Designing a nanobody against a Brachionus copper-transporting ATPase

The target is copper-transporting ATPase 1 isoform X2 from Brachionus, possibly a single domain of it: MSETTLKVNIEGMTCGSCSYKIECEVGDLPGVKEAKVDLAAKTGTFTYDTSSATGPAQILAKINELDFKASQV

The starting nanobody, numbered sequentially like the target, is: QVQLVESGGGSVQAGGSLRLSCAASGVTVSDVNMGWFRQAPGKQREFVAAIMAEGGTTYYADSVKGRFTITRDNAKNTMYLQMDSLKPEDTAVYYCNAVDSSSSSRYSHYWGQGTQVTVSS

This is the structural model for those sequences.
């Protein structure tokens, strides 16, 4: 099945555990196959199944729910 | 295959203590970032504590700082959460979690099945 990767800018990551929180929560969304956050670069890379219920909007919304500010690259 | 199995949950009176265990197989606890999350009925799942693979650095949610302690025992390949001075608001299902910090993309995170903690006033 088709996979694609969303690249995201993430602001507000001021803690050492922020990348871990985002990777856990976004990685748990249906169809997400990979969630990798680079704390220093303030970016995230999320691979998901394009046939799933999860897309760019759901990924951005999850990150915003964690009180970070996410925008698509 | 990676498996995380939580144990140690139960019922306790306010002010009491419990220790949760997260026994891991298929992964070495010192090689991955690990932590605990909890979800109370009607609430979003929230972060509780983490222990990082590199350096063993620990992080805690503000609501549990000074009361909860996360540790790992590399010989037993197990992570623990010591919960002291428990309050009714700590009532939740507690989940352990592991995130592979390597560059591998296909198995980035793992969850346990959860263990119930109930704190009665």
């Amino acid at each position: 099945m088709s996979e694609t990767t969303l690249k995201v800018n993430i602001e507000g990551m001021t803690c050492g555990s922020c990348s871990y929180k985002i990777e856990c929560e976004v990685g748990d969304l249906p169809g997400v196959k990979e969630a990798k956050v680079d704390l220093a670069a303030k970016t995230g890379t999320f691979t998901y199944d394009t046939s799933s219920a999860t897309g760019p909007a759901q990924i951005l919304a999850k990150i915003n729910e964690l009180d970070f500010k996410a925008s698509q690259v | 295959q990676v498996q995380l199995v939580e144990s140690g949950g139960g019922s306790v009176q306010a002010g009491g203590s419990l220790r949760l265990s997260c026994a891991a197989s298929g992964v070495t606890v010192s090689d991955v970032n690990m932590g605990w999350f909890r979800q109370a009925p009607g609430k979003q799942r929230e972060f509780v504590a983490a222990i990082m693979a590199e350096g063993g650095t620990t992080y805690y949610a503000d609501s549990v700082k000074g009361r909860f302690t996360i540790t790992r025992d590399n010989a037993k390949n197990t992570m623990y959460l010591q919960m002291d001075s428990l309050k009714p608001e700590d009532t939740a299902v507690y989940y352990c979690n592991a995130v592979d910090s390597s560059s591998s993309s296909r198995y980035s995170h793992y969850w346990g099945q959860g263990t119930q903690v109930t704190v009665s006033s």

All structures and binding outcomes here are computed, and none is measured.

1. What does R106H/S108G in CDR3 do to the starting design? Predicted affinity increases. Arg106 gives up a salt bridge with the target's Glu3, but His106 and Ser103 form backbone hydrogen bonds to target Lys36, and the binder's Tyr107 packs on Glu34. Gly108 makes no steady contact, though its flexibility may help the loop settle along this strand. This design becomes the incumbent, the one to beat.

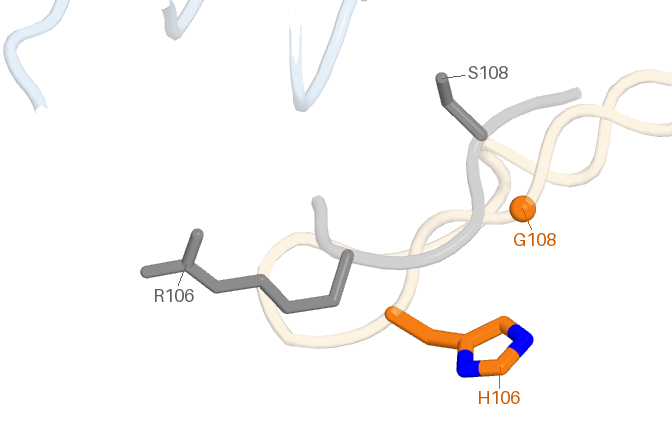
R106H/S108G with the old binder overlaid on the new pose, old side chains gray and new ones orange; target residues, blue in other close-ups, are too distant to appear. Throughout, dashed lines are the polar contacts of just the one model drawn; some don't hold up in repeat predictions, and the text doesn't count them.

2. How does the incumbent take S104T/Y107H, also in CDR3? Its predicted affinity decreases. Tyr107 lies along the target from Lys33 to Lys36 and hydrogen-bonds to the Ala35 backbone, whereas the smaller His107 only grazes Lys33. Position 104 has little contact to lose, so the lost tyrosine contacts are the likelier cause.

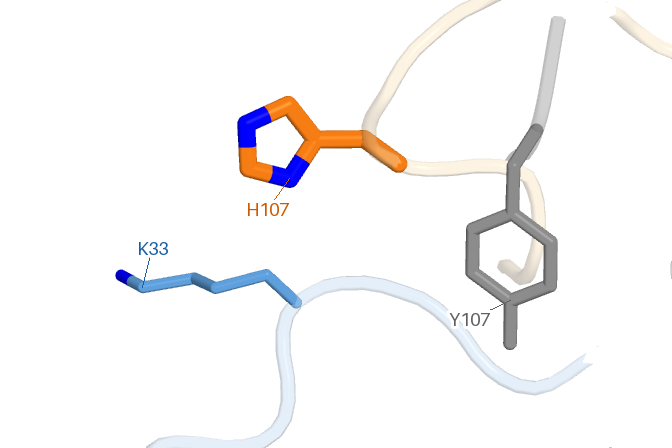
Y107H near target Lys33, with the old binder overlaid on the new pose.

3. What about aspartates in CDR2 and CDR3, Y59D/Y107D? The result is a decrease in predicted affinity. Asp59 trades tyrosine's packing on target Gly16 for a hydrogen bond to Ser17 and a salt bridge with Lys21. Asp107, however, has no steady contact, and the binder's Ser101 and Ser103 let go of Lys36. The new polar bonds apparently cannot make up for this.

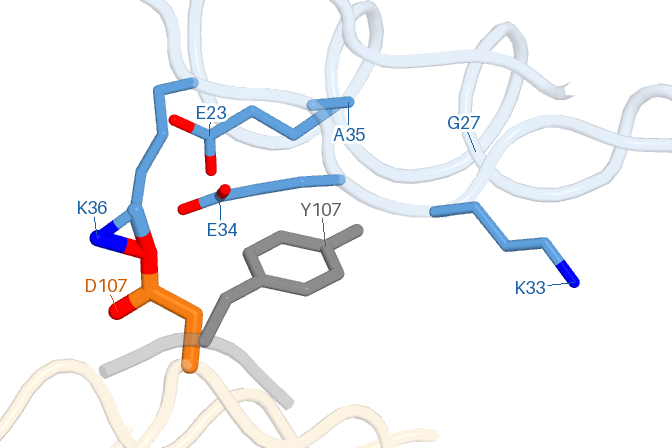
Y107D among target Glu23, Gly27 and Lys33 to Lys36.

4. Where does H106Y/Y107R/G108S in CDR3 lead? Predicted affinity decreases. Tyr106 packs on target Lys33, but Arg107 and Ser108 merely brush that residue, and the loop's backbone hydrogen bonds to Lys36 disappear. Arginine has length but lacks tyrosine's broad ring, which may be part of the cost.

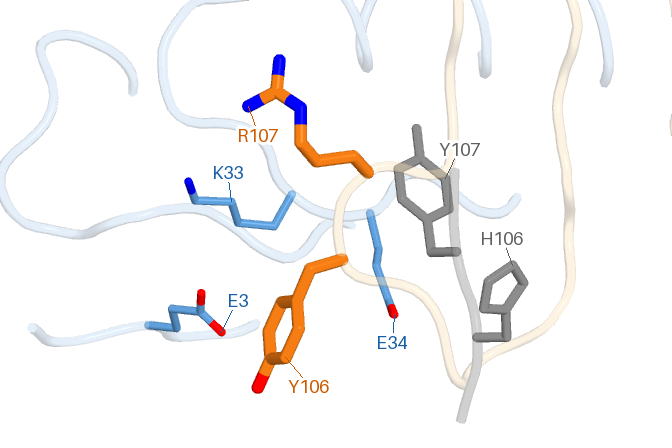
Y107R and H106Y near target Glu3, Lys33 and Glu34, with the old binder overlaid on the new pose.

5. How does CDR3 respond to S101D/S103R/Y107S? Predicted affinity goes down. Asp101 replaces packing on target Lys36 with a negative charge near Glu23, a probable repulsion. Arg103 keeps the backbone hydrogen bond to Lys36, while little Ser107 hardly reaches Lys33 and Glu34.

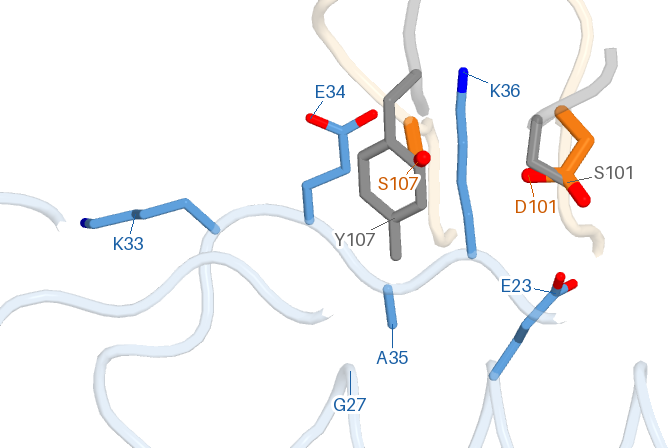
Y107S and S101D with target Glu23, Gly27 and Lys33 to Lys36.

6. What do adjacent arginines, H106R/Y107R, bring? They decrease predicted affinity. Arg106 only skims target Glu34 and does not recover its original salt bridge, Arg107 finds no steady partner, and the hold on Lys36 is lost. Nearby acidic residues do not guarantee that an arginine will pair with one.

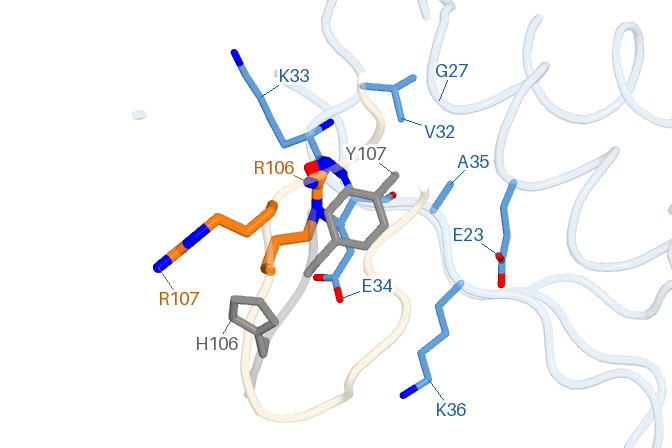
Y107R and H106R with target Glu23, Gly27 and Val32 to Lys36.

7. What follows from Y59F/N97V/H109S, spanning CDR2 and CDR3? Predicted affinity increases. Phe59 packs on target Gly16 and Ser17 as tyrosine does. Val97 loses asparagine's side-chain hydrogen bond to Tyr20, keeps the backbone one and packs on Cys24. Ser109 hydrogen-bonds to the backbone of Cys24, Gly27 and Asp28, where a small hydroxyl seems to suit the end of the helix. The framework's Gln44 also bonds to target Glu65, although CDR3 loses contacts with Lys36. The credit cannot be divided, and all three edits enter the incumbent.

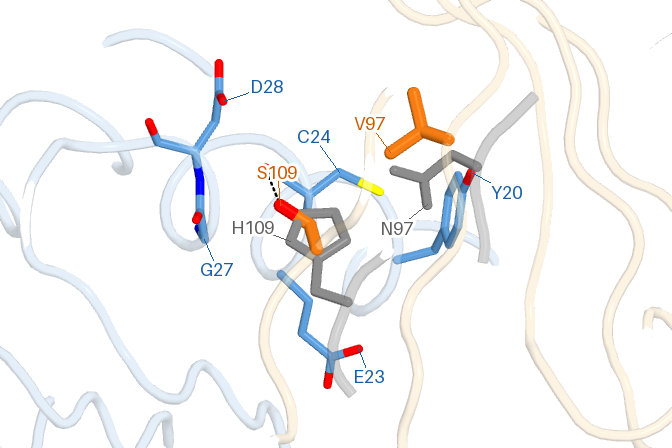
H109S and N97V against target Tyr20, Glu23, Cys24, Gly27 and Asp28.

8. What happens when the CDR1 edit N33D is paired with Y107H? An increase in predicted affinity follows, and both edits carry forward. Asp33 still packs on target Tyr20, and its charge near Glu23 offers no obvious benefit. In this incumbent Tyr107 packs only on Glu34, and His107 exchanges that for a backbone-to-backbone hydrogen bond with Lys33. The same histidine accompanies a decrease in design 2, where tyrosine has more to lose, so its value may depend on its surroundings.

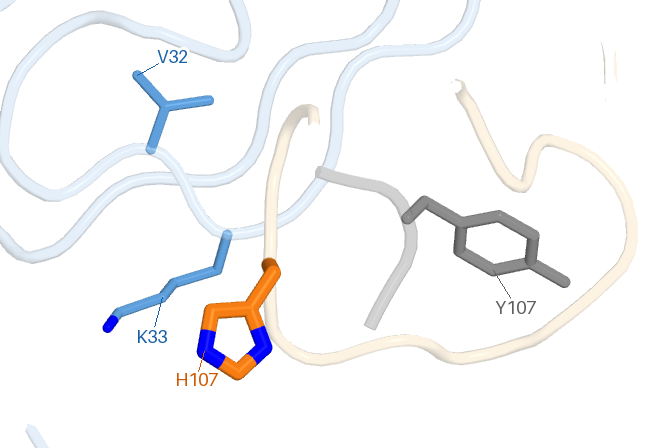
Y107H beside target Val32 and Lys33, with the old binder overlaid on the new pose.

9. How do the CDR3 edits V97I/G108H fare? Predicted affinity decreases sharply, and the complex cannot be modelled reliably. In the incumbent, Val97 sits against target Tyr20 and Cys24, and Gly108 pairs backbone to backbone with Val32. Extra bulk could disturb either site, but there are no trustworthy new contacts to tell which.

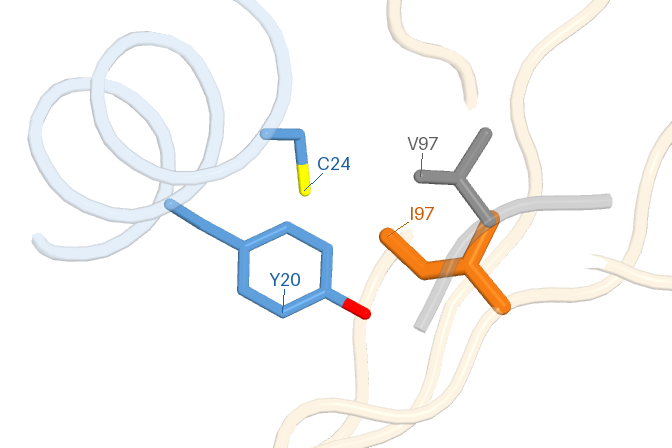
V97I with target Tyr20 and Cys24.

10. What is the effect of G35I/S109L, in CDR1 and CDR3? The decrease in predicted affinity is large, and the binder's placement is uncertain. Gly35 makes a backbone hydrogen bond to target Tyr20, which an isoleucine might crowd. Leucine also lacks the hydroxyl that Ser109 offers the helix backbone. Either could be enough.

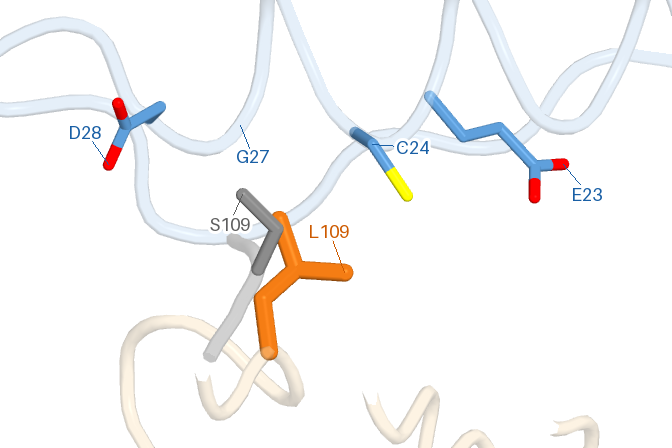
S109L with target Glu23, Cys24, Gly27 and Asp28.

11. What do glutamines in CDR2 and CDR3, F59Q/S105Q, change? Predicted affinity decreases. Gln59 still packs on target Gly16 and Ser17, and Gln105 grazes Lys33 just as serine does. The contacts leave this result unexplained, though a flat ring may cover the start of the helix better than a flexible amide.

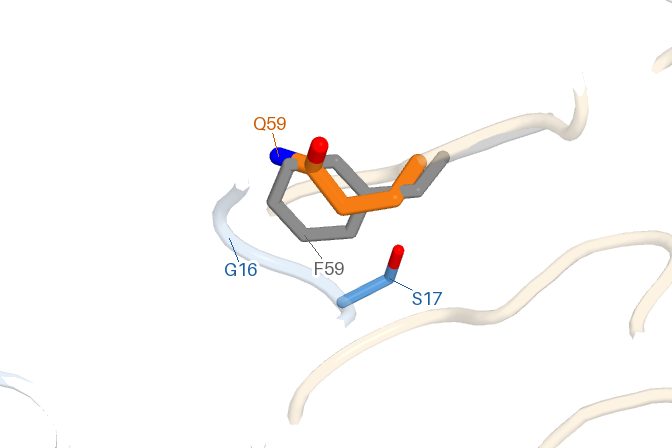
F59Q beside target Gly16 and Ser17.

12. How does V99K/S105T in CDR3 compare? Predicted affinity increases, making this the incumbent. Lys99 gives up valine's contact with target Cys24, keeps Tyr20 and Glu23, and reaches Ala35, packing on it and hydrogen-bonding to its backbone. The long chain thus links helix and strand, with a charge that should suit the acidic surroundings. Thr105 has no steady contact, but neighboring His106 now bonds to Glu3 and packs on Lys33.

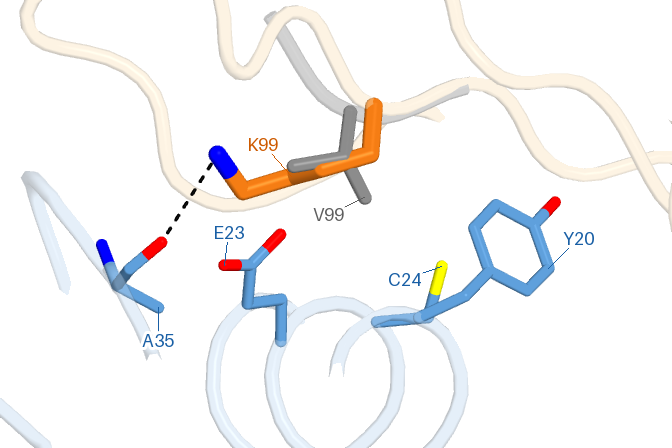
V99K among target Tyr20, Glu23, Cys24 and Ala35.

13. What comes of M52Y/H106D/S109H, across CDR2 and CDR3? Predicted affinity decreases steeply. Tyr52 keeps methionine's packing on target Tyr20 and adds hydrogen bonds to Ser19 and the Gly16 backbone. But Asp106 loses Glu3 and Lys33, His109 loses Cys24, and the backbone pairing of binder residues 107 and 108 with the target comes apart. The CDR3 losses seem to outweigh the CDR2 gains.

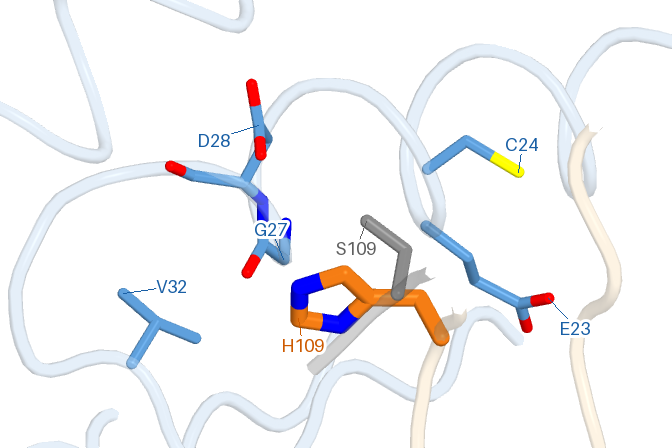
S109H with target Glu23, Cys24, Gly27, Asp28 and Val32.

14. What if two starting residues return, through K99V/S109H? Predicted affinity shows a large decrease. Val99 cannot reach target Ala35, His109 retains only Gly27, and His106 comes away from Glu3 and Lys33. Since valine at 99 serves in earlier incumbents, suspicion falls on losing Ser109, though both edits remove contacts.

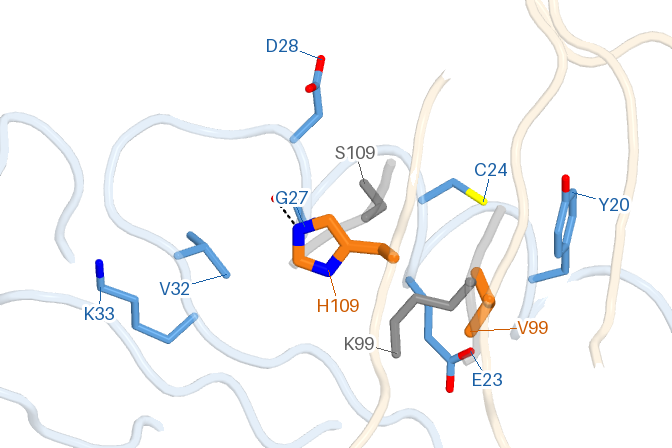
S109H and K99V with target Tyr20, Glu23, Cys24, Gly27, Asp28, Val32 and Lys33.

15. How does the hydrophobic pair F59L/H106F perform? Predicted affinity decreases greatly, with no dependable model of the complex. Phenylalanine cannot make the side-chain hydrogen bond that His106 makes to target Glu3, and leucine removes the ring over Gly16 and Ser17. Both explanations remain conjecture.

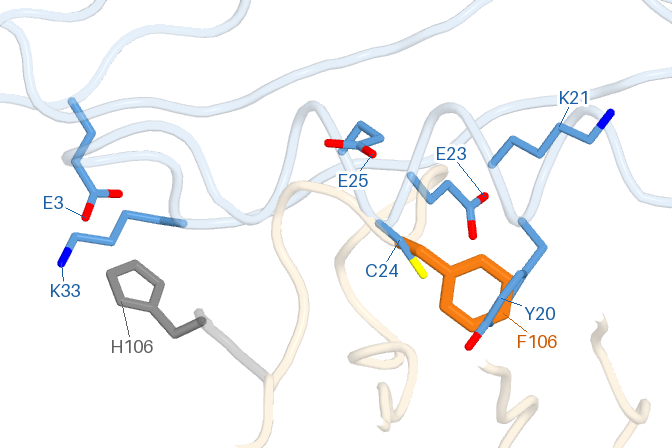
H106F laid onto the incumbent's pose, with target residues including Glu3, Tyr20, Glu23 and Lys33.

16. What does K99R/G108S/S109H do in CDR3? It decreases predicted affinity. Arg99 gains a salt bridge with target Glu23 and a hydrogen bond to Ser19, but leaves Ala35. Ser108 loses glycine's pairing with Val32, and His109 turns from Gly27 and Asp28 to Glu23. These new side-chain bonds appear to be a poor exchange for bonds to the target's backbone.

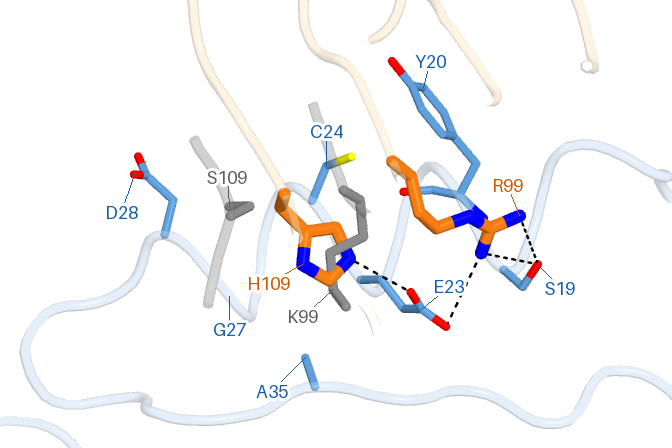
K99R and S109H with target Ser19, Tyr20, Glu23, Cys24, Gly27, Asp28 and Ala35.

17. What is the verdict on D33E/S102R/S109T, in CDR1 and CDR3? Predicted affinity falls a long way. Glu33 stays on target Tyr20, close to the like charge of Glu23, and Arg102 makes no steady contact. Thr109 keeps a hydroxyl yet loses all of serine's hydrogen bonds, only packing on Cys24. Even an added methyl group may be too much here.

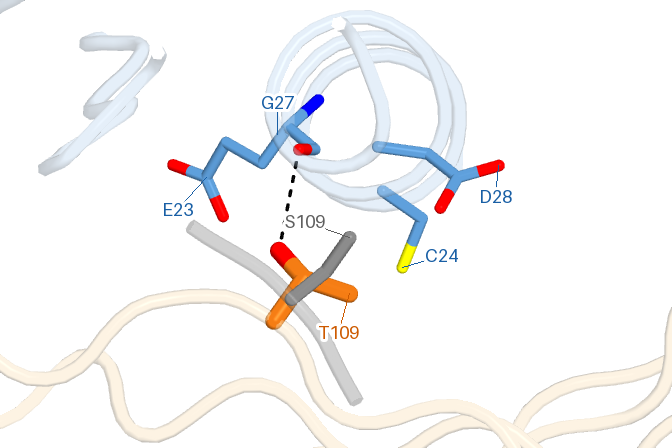
S109T with target Glu23, Cys24, Gly27 and Asp28.

18. How does CDR2 take M52L/F59H? Predicted affinity is about unchanged, and the incumbent stays. Leu52 leaves target Tyr20 and just brushes Gly16, while the ring of His59 preserves the packing on Gly16 and Ser17. Methionine's contact with Tyr20 therefore looks dispensable.

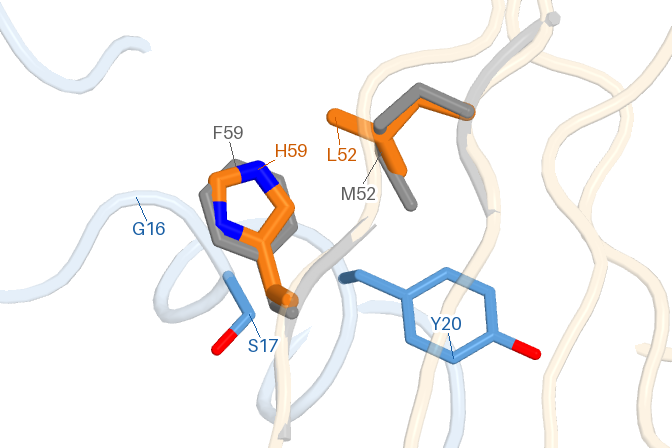
F59H and M52L near target Gly16, Ser17 and Tyr20.

19. What does A98V/H107Y in CDR3 yield? Predicted affinity decreases markedly. Val98, like alanine, scarcely meets target Tyr20. Tyr107 only skims Lys33 to Ala35, without histidine's backbone pairing, and the loop also loses its bond to Glu3 and its pairing with Val32 and Gly27. Tyrosine may no longer suit this loop, or Val98 may shift it from its base.

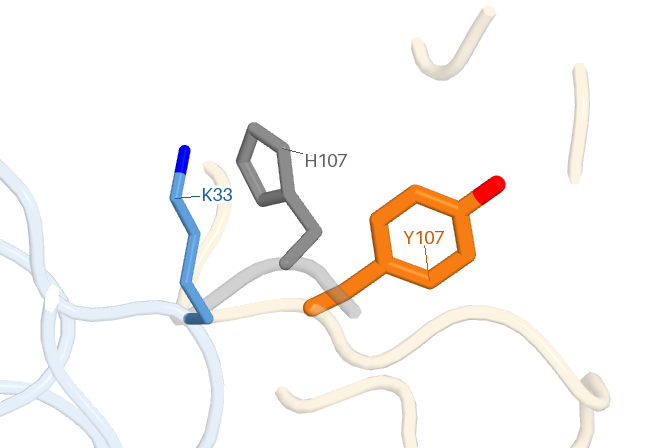
H107Y beside target Lys33.

The best overall is design 12, which carries N33D/Y59F/N97V/V99K/S105T/R106H/Y107H/S108G/H109S. Its interface is modelled confidently, and its predicted affinity is far above that of the starting design.

Its sequence is: QVQLVESGGGSVQAGGSLRLSCAASGVTVSDVDMGWFRQAPGKQREFVAAIMAEGGTTFYADSVKGRFTITRDNAKNTMYLQMDSLKPEDTAVYYCVAKDSSSSTHHGSYWGQGTQVTVSS

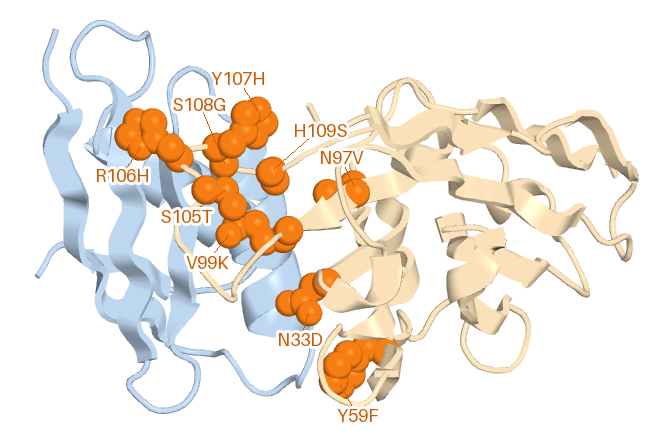
The final complex, with the target pale blue, the binder pale orange and side chains that differ from the start as orange spheres.

The predictions favor a binder that surrounds the target's Tyr20 and Cys24 with mostly nonpolar groups: Phe37, Phe47, Ala50, Val97 and Trp111, with Gly35 left small. The framework's Arg45 pairs with target Glu25 and Asp28 from the start, and a ring at binder position 59 covers Gly16 and Ser17.

In CDR3, they favor close bonding to the target's backbone. Lys99 reaches Ala35, His107 and Gly108 pair with Lys33 and Val32, and Ser109 fits the helix end from Cys24 to Asp28, while His106 adds a side-chain bond to Glu3. Because edits always come in groups, each individual preference is an inference. The clearest things to avoid are anything larger than serine at 109, a side chain at 108, and added charges or bulk that draw CDR3 off the target's backbone, even when they bring a new salt bridge.